# Fitting a nanobody to a CGNR zinc finger protein

How do you grip a surface where greasy and charged side chains sit side by side? That is the problem at this mostly helical site on a CGNR zinc finger domain-containing protein from Actinomycetes. Leucines, valines and alanines offer something to bury, but among them lie glutamates and arginines, which need either water or a polar partner.

Here is the target: MSDIELGKSWTLADPQLAVALLSTLRLRDGELVDELADRDSVTRWLDEVLADRRRGAVARRDLVALRELLRNLLTEVVDGVALSPAVIATVNEVAARAPVTLVARVMRDGEVEVQATSKSTASDSVLAQLARSALSLLAAPDRDQLGLCRAPGCILFFLKHHPKQQWCSPGCGNRARVARHHSRHSRS

And here is the starting nanobody: QVQLVESGGGLVQAGGSLRLSCAASGRTVDGAPMGWFRQAPGKEREFVAVVGYFGGYTDYAHSVKGRFTISRDNAKNTVYLQMNSLKPEDTAVYYCAVNVYNYGRRKQTYWGQGTQVTVSS

Here is the predicted structure of the unmutated complex.
Amino acid sequence: MSDIELGKSWTLADPQLAVALLSTLRLRDGELVDELADRDSVTRWLDEVLADRRRGAVARRDLVALRELLRNLLTEVVDGVALSPAVIATVNEVAARAPVTLVARVMRDGEVEVQATSKSTASDSVLAQLARSALSLLAAPDRDQLGLCRAPGCILFFLKHHPKQQWCSPGCGNRARVARHHSRHSRS
Amino acid sequence: QVQLVESGGGLVQAGGSLRLSCAASGRTVDGAPMGWFRQAPGKEREFVAVVGYFGGYTDYAHSVKGRFTISRDNAKNTVYLQMNSLKPEDTAVYYCAVNVYNYGRRKQTYWGQGTQVTVSS
């Protein structure tokens, strides 16, 4: 074996991060509600999602721009259509902005710690981690776990708990079933 | 919902330069690649250049590569096309464009109204 693994164990990010970012925009009563509404909301969200990872100030505009870029990409993935080369290239560029290196440090007690570090800005590090999360969803098998809920009033992505899951939640499944029942009983 | 306004067109002699601008407004251009297209009389609209939101990705039609440079300023929501070494065959109406997704619905292309570039011999 000439290569040490290609795939998840050393190179891929947590796919849940991209899904979490996409979940910050929701439909409520036909209107878009954005959890990333202002600087304080962005800070709160980053603290929840990247608690033990490098984080710092990220411009709201850039985080929202990445969210929508990833929405474009992952919608094409779920729909099984040709992926936009410009979108892929842009996500690749963002992912490459904060390369990670390992640094060893000798602690006061003589123990050695190995830490991942980056010379990039905190903003670029946050954006790169999120972009890598989305890239981990582009190829099988992880691609097959990605779903897009199309229940009435929903735009959420989710990671499937089983292969046939169609809805992000039981509530969305019920709304979709009720909507089909009313459709079948409507007069033309 | 997305408005694109081009400016900077005009008449220029062959070998000259122009800089086109496209200012975007509306809620849906964040993150989207933006591009320039052109249409000469009697011809189909053709791709000219595209730039990614985060600045590192660019691509160009073969006929303009090396002469045209696309860039964007996200603080101003504006994309630029620097056109150098202009030739009469560059004469066209230049259009700014962006593709955006409408939140689980089909992708939609928005076009500006266009700006005329005329290159005289």

Nothing here rests on a binding measurement: every structure and every effect is a prediction. Residues are numbered sequentially along each chain, with no antibody scheme. Each design changes the template, our best nanobody so far, and is compared with it.

## 1. F54I+Y103S

F54I+Y103S is predicted to impair binding severely. In the template, the binder's Phe54 in CDR2 lies against target Ala65, Leu66, Leu69, Thr90, Val94 and Arg97. Its Tyr103 in CDR3 covers target Leu25, Leu32, Arg71 and Ile155. With both rings gone, no reliable pose emerges. Lost hydrophobic burial is a plausible cause, though we cannot divide the blame.

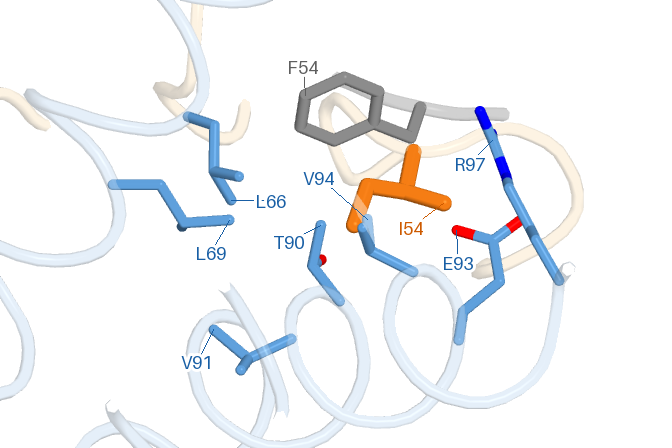
F54I, laid onto the earlier pose near Leu66, Leu69 and Val94, with the old side chain gray, the new one orange and target residues blue. These views use one predicted model apiece and draw its polar contacts as dashes; the text follows the consensus of the predictions, so the two can differ.

## 2. Y57W

Y57W gives a poorer predicted binder. The binder's Tyr57, in CDR2, rests on target Ala86 and Ala89, whose small side chains let a ring come close to the helix. With tryptophan the pose becomes uncertain, so perhaps the larger ring fits this surface badly.

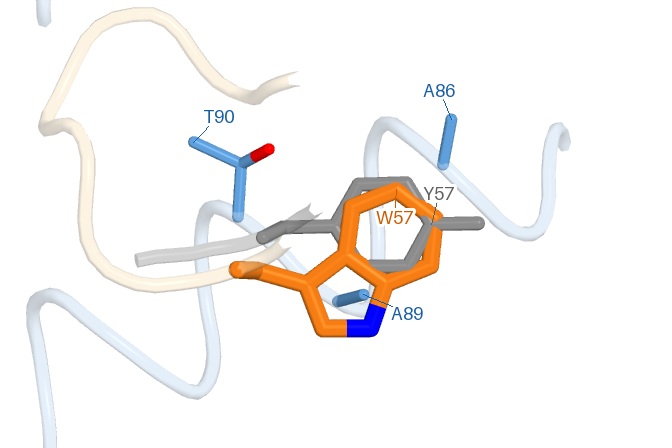
Y57W beside target Ala86, Ala89 and Thr90.

## 3. G56K+Y101F

With G56K+Y101F, predicted binding is essentially unchanged. In CDR2, Lys56 leans on target Glu93, where glycine made a backbone hydrogen bond. In CDR3, Phe101 keeps the tyrosine's contacts with target Asn72, Thr75 and Glu76, but cannot hydrogen-bond to Glu76.

Elsewhere, the binder's Phe54 loses touch with target Ala65, Leu66 and Leu69, while its Arg27 pairs with target Asp34 and nears the like-charged Arg67. Gains and losses may cancel. We keep the template.

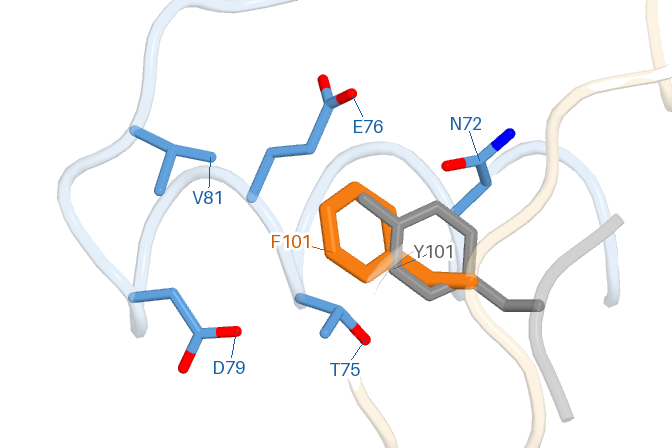
Y101F near target Asn72, Thr75 and Glu76.

## 4. F54W

F54W is predicted to improve binding greatly. The binder's Trp54 keeps the phenylalanine's side-chain contacts, including target Leu66, Leu69 and Val94. The backbone hydrogen bond to target Arg97 goes, and a hydrogen bond to target Asp62 appears.

Think about what an indole offers: a broad nonpolar face and an NH donor. That seems well matched to a hydrophobic patch with an acid at its rim. This becomes the template.

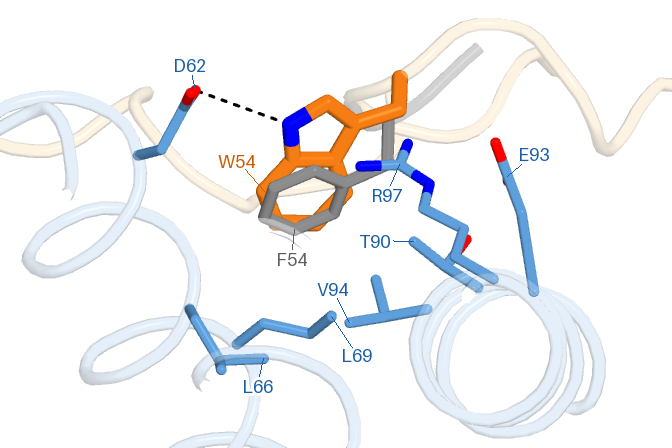
F54W among target Asp62, Leu66, Leu69, Val94 and Arg97.

## 5. G55Q+G56R

Predicted affinity is lower for G55Q+G56R. The binder's Gly55 only grazes target Glu93, and glutamine finds no lasting partner. Arg56 trades the backbone hydrogen bond for a salt bridge to Glu93, but also approaches the target's positive Arg97. Meanwhile, the binder's Trp54 slips off target Leu69. Repulsion or a disturbed CDR2 loop could outweigh the new ion pair.

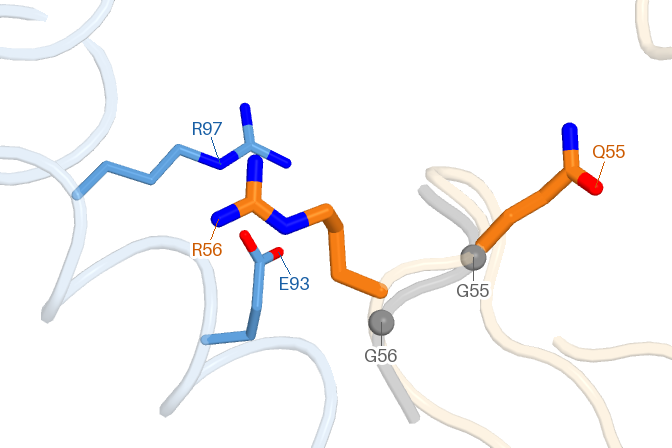
G55Q+G56R beside target Glu93 and Arg97.

## 6. Y103W

Y103W leaves predicted binding about where it was. In this template, the binder's Tyr103 touches target Leu25, Leu32, Arg71 and Ile155 and hydrogen-bonds to Glu68. Tryptophan retains only Leu32. The contacts do not explain why that costs so little, and the tyrosine stays.

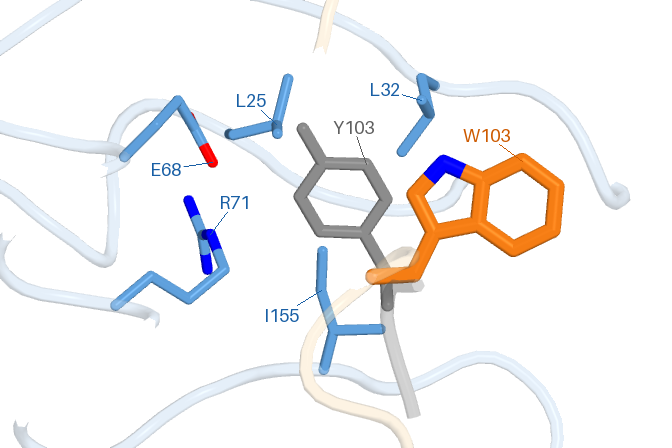
Y103W with target Leu25, Leu32, Glu68, Arg71 and Ile155.

## 7. N99E

N99E makes a better predicted binder. This CDR3 position hardly reaches target Asn72, either before or after, so direct contacts offer no explanation. An effect on loop shape or overall charge is conceivable. Glu99 joins Trp54 in the template.

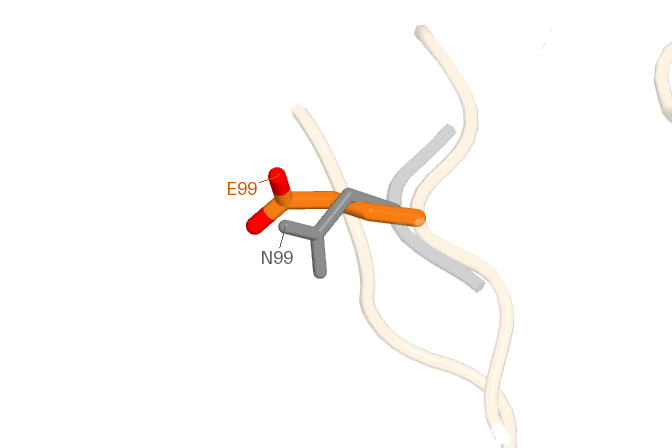
N99E, with no target residue close enough to be drawn.

## 8. Y57G

Y57G sharply reduces predicted binding. Glycine leaves nothing to cover target Ala86 and Ala89, and the model cannot settle on a pose. Removing the ring probably costs burial and may also loosen the binder's CDR2.

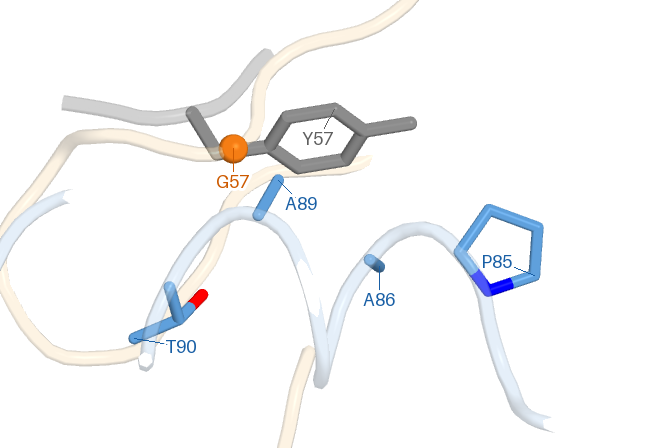
Y57G near target Pro85, Ala86, Ala89 and Thr90.

## 9. G55L+Y103R

G55L+Y103R is far inferior by the score. Leucine adds bulk beside the binder's Trp54, where glycine just skims target Glu93. Arginine replaces the ring that covers target Leu25, Leu32 and Ile155 and hydrogen-bonds to Glu68. There is no trustworthy pose to inspect, and either change could be responsible.

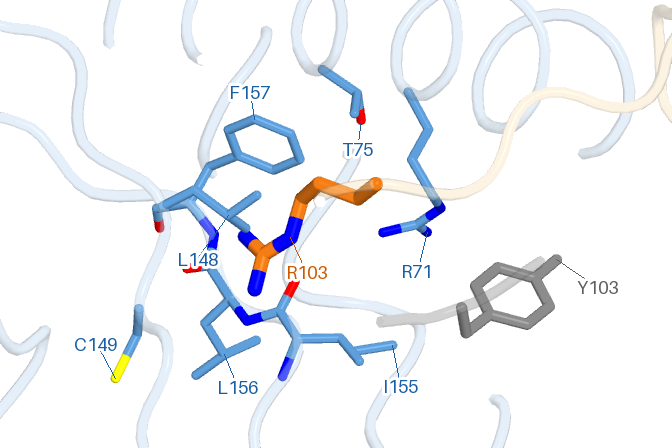
Y103R, laid onto the earlier pose near target Arg71, Thr75, Leu148 and Ile155.

## 10. G52T

For G52T, predicted affinity is much lower. The binder's Gly52, in CDR2, makes only glancing contact with target Thr90, and threonine leaves the complex without a dependable pose. A branched side chain may crowd this spot, or the loop may need glycine's backbone freedom. A residue can matter while touching very little.

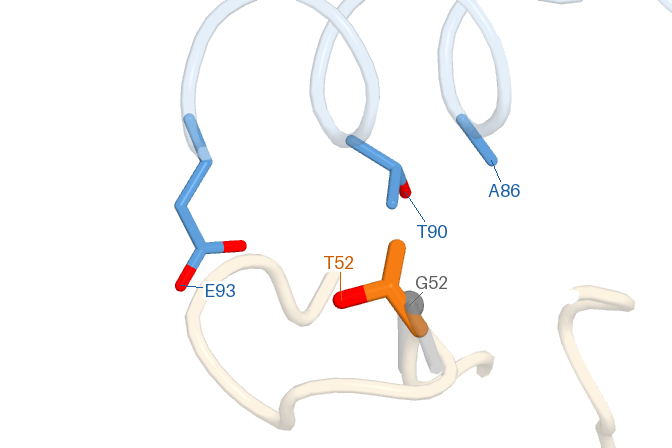
G52T near target Ala86, Thr90 and Glu93.

## 11. K107Y

K107Y is a much poorer predicted binder. In CDR3, Lys107 forms a salt bridge with target Glu76 and a hydrogen bond with target Asn72. Tyrosine merely rests against Asn72. This polar patch appears to prefer a flexible cation to a neutral ring.

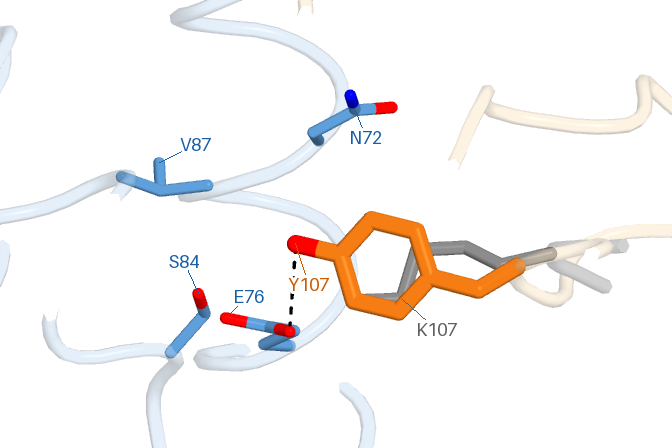
K107Y beside target Asn72 and Glu76.

## 12. Y103R

Y103R alone is predicted to impair binding. Arginine abandons the tyrosine's contacts and hydrogen-bonds to the backbone of target Gly30. The binder's Trp54 also loses its bond to target Asp62, and its Lys107 fits less closely against target Glu76.

Since tryptophan is tolerated here, the position may favor an aromatic ring over a charge. Design 9 falls further on the same template, which suggests that G55L adds damage of its own.

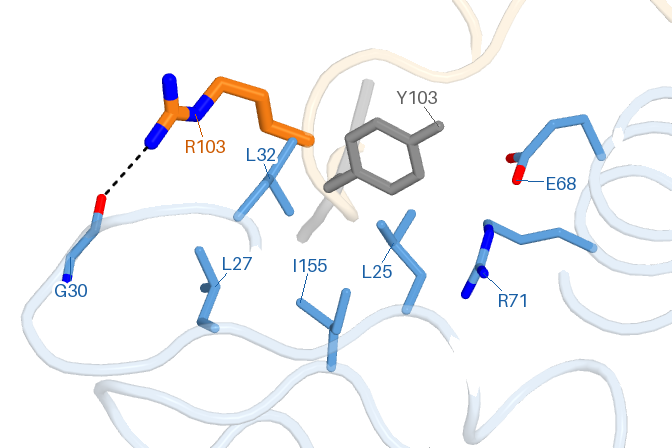
Y103R with target Leu25, Gly30, Leu32, Glu68 and Arg71.

## 13. Y57E

Predicted binding is greatly reduced by Y57E. A carboxylate is a poor cover for target Ala86 and Ala89, and the nearby target Glu93 might repel it. No convincing pose results, so this remains an inference. A larger ring, no side chain and an acid have now each fared worse than the binder's tyrosine.

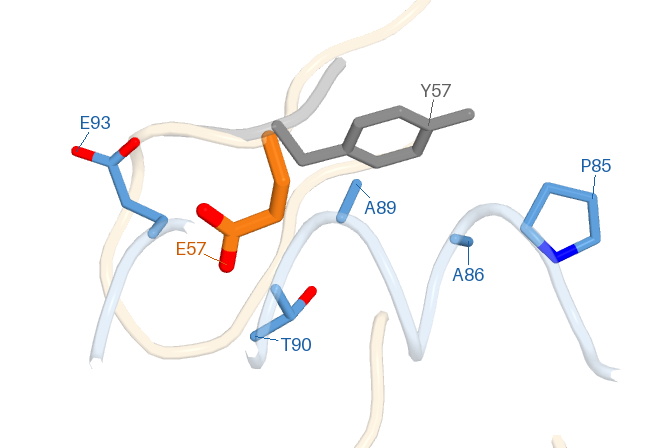
Y57E near target Ala86, Ala89 and Glu93.

## 14. Y53F+G104D

With Y53F+G104D, predicted binding is improved. In CDR2, Phe53 stays against target Ala65 but gives up the tyrosine's hydrogen bond to target Arg61. In CDR3, Asp104 has no steady partner, where glycine brushed target Ile155.

The new contacts appear elsewhere. The binder's Tyr57 makes a backbone hydrogen bond to target Glu93, and its Tyr101 touches and hydrogen-bonds to target Glu76, although Lys107 loses close packing there. The interface may have resettled, but we cannot credit either change alone. Both enter the template.

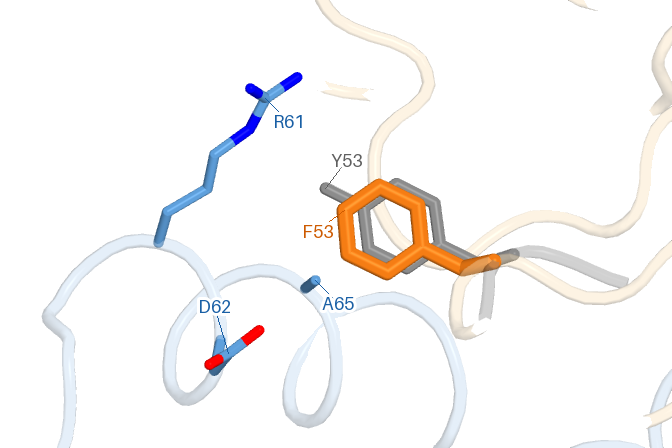
Y53F beside target Arg61, Asp62 and Ala65.

## 15. G31L+Y57R

G31L+Y57R is predicted to impair binding heavily. The binder's Gly31, in CDR1, lies just within reach of target Ala65, Leu69 and Thr90, so leucine may be too bulky. Arginine removes the ring from target Ala86 and Ala89. The pose is unresolved, and the two effects cannot be separated.

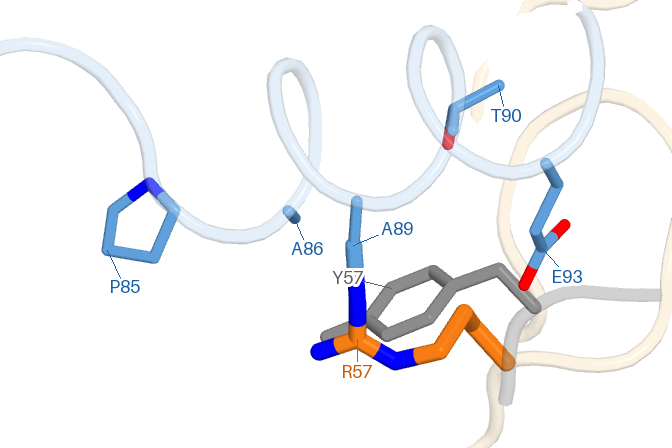
Y57R near target Ala86, Ala89 and Glu93.

## 16. D30E+N102G

Predicted affinity barely moves with D30E+N102G. In CDR1, Glu30 preserves the aspartate's salt bridge to target Arg61 and its contact with Ala65. In CDR3, Gly102 makes a backbone hydrogen bond to target Arg71, which asparagine scarcely touched. The binder's Arg27 gains contacts with target Leu32 and Asp34 but nears the positive Arg67. With no net gain, the template stands.

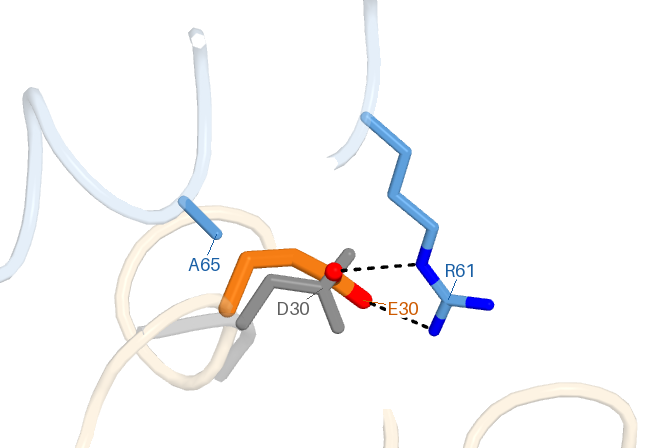
D30E beside target Arg61 and Ala65.

## What this target wants

The best is design 14, carrying Y53F+F54W+N99E+G104D. It is a far better predicted binder than the start, and its interface is modelled with confidence.

Its sequence is: QVQLVESGGGLVQAGGSLRLSCAASGRTVDGAPMGWFRQAPGKEREFVAVVGFWGGYTDYAHSVKGRFTISRDNAKNTVYLQMNSLKPEDTAVYYCAVEVYNYDRRKQTYWGQGTQVTVSS

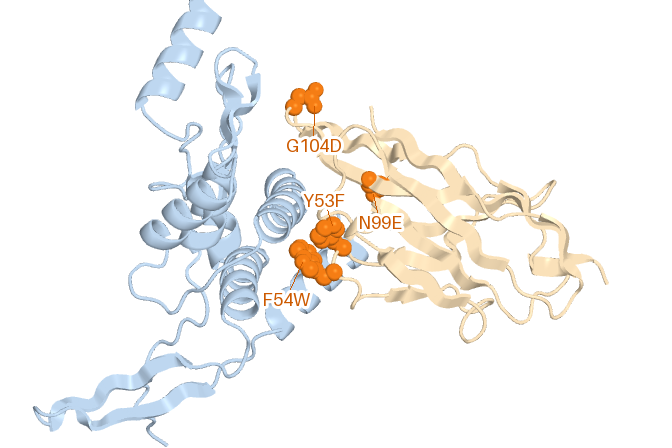
The final complex, with the target pale blue, the binder pale orange and side chains that differ from the start as orange spheres.

The predictions favor aromatic anchors on the binder. Position 54 does best with tryptophan, which covers target Leu66, Leu69 and Val94 while bonding to Asp62. Position 57 prefers tyrosine over target Ala86 and Ala89. Position 103 suits a ring, with tyrosine spanning target Leu25, Leu32 and Ile155. The binder's Phe53 and Tyr101 add cover at target Ala65 and at Asn72, Thr75 and Glu76, respectively.

Around these anchors, the models pair an acid at binder position 30 with target Arg61, and the binder's Arg105 with target Asp79. They favor Glu99 for unclear reasons. They also prefer Lys107 to tyrosine, although its salt bridge is not evident in the final model.

Finally, the predictions argue against putting a charge in place of the binder's Tyr57 or Tyr103, and against filling in its Gly52. Its Gly55, and possibly Gly31, also seem best left small, though those changes come only in pairs.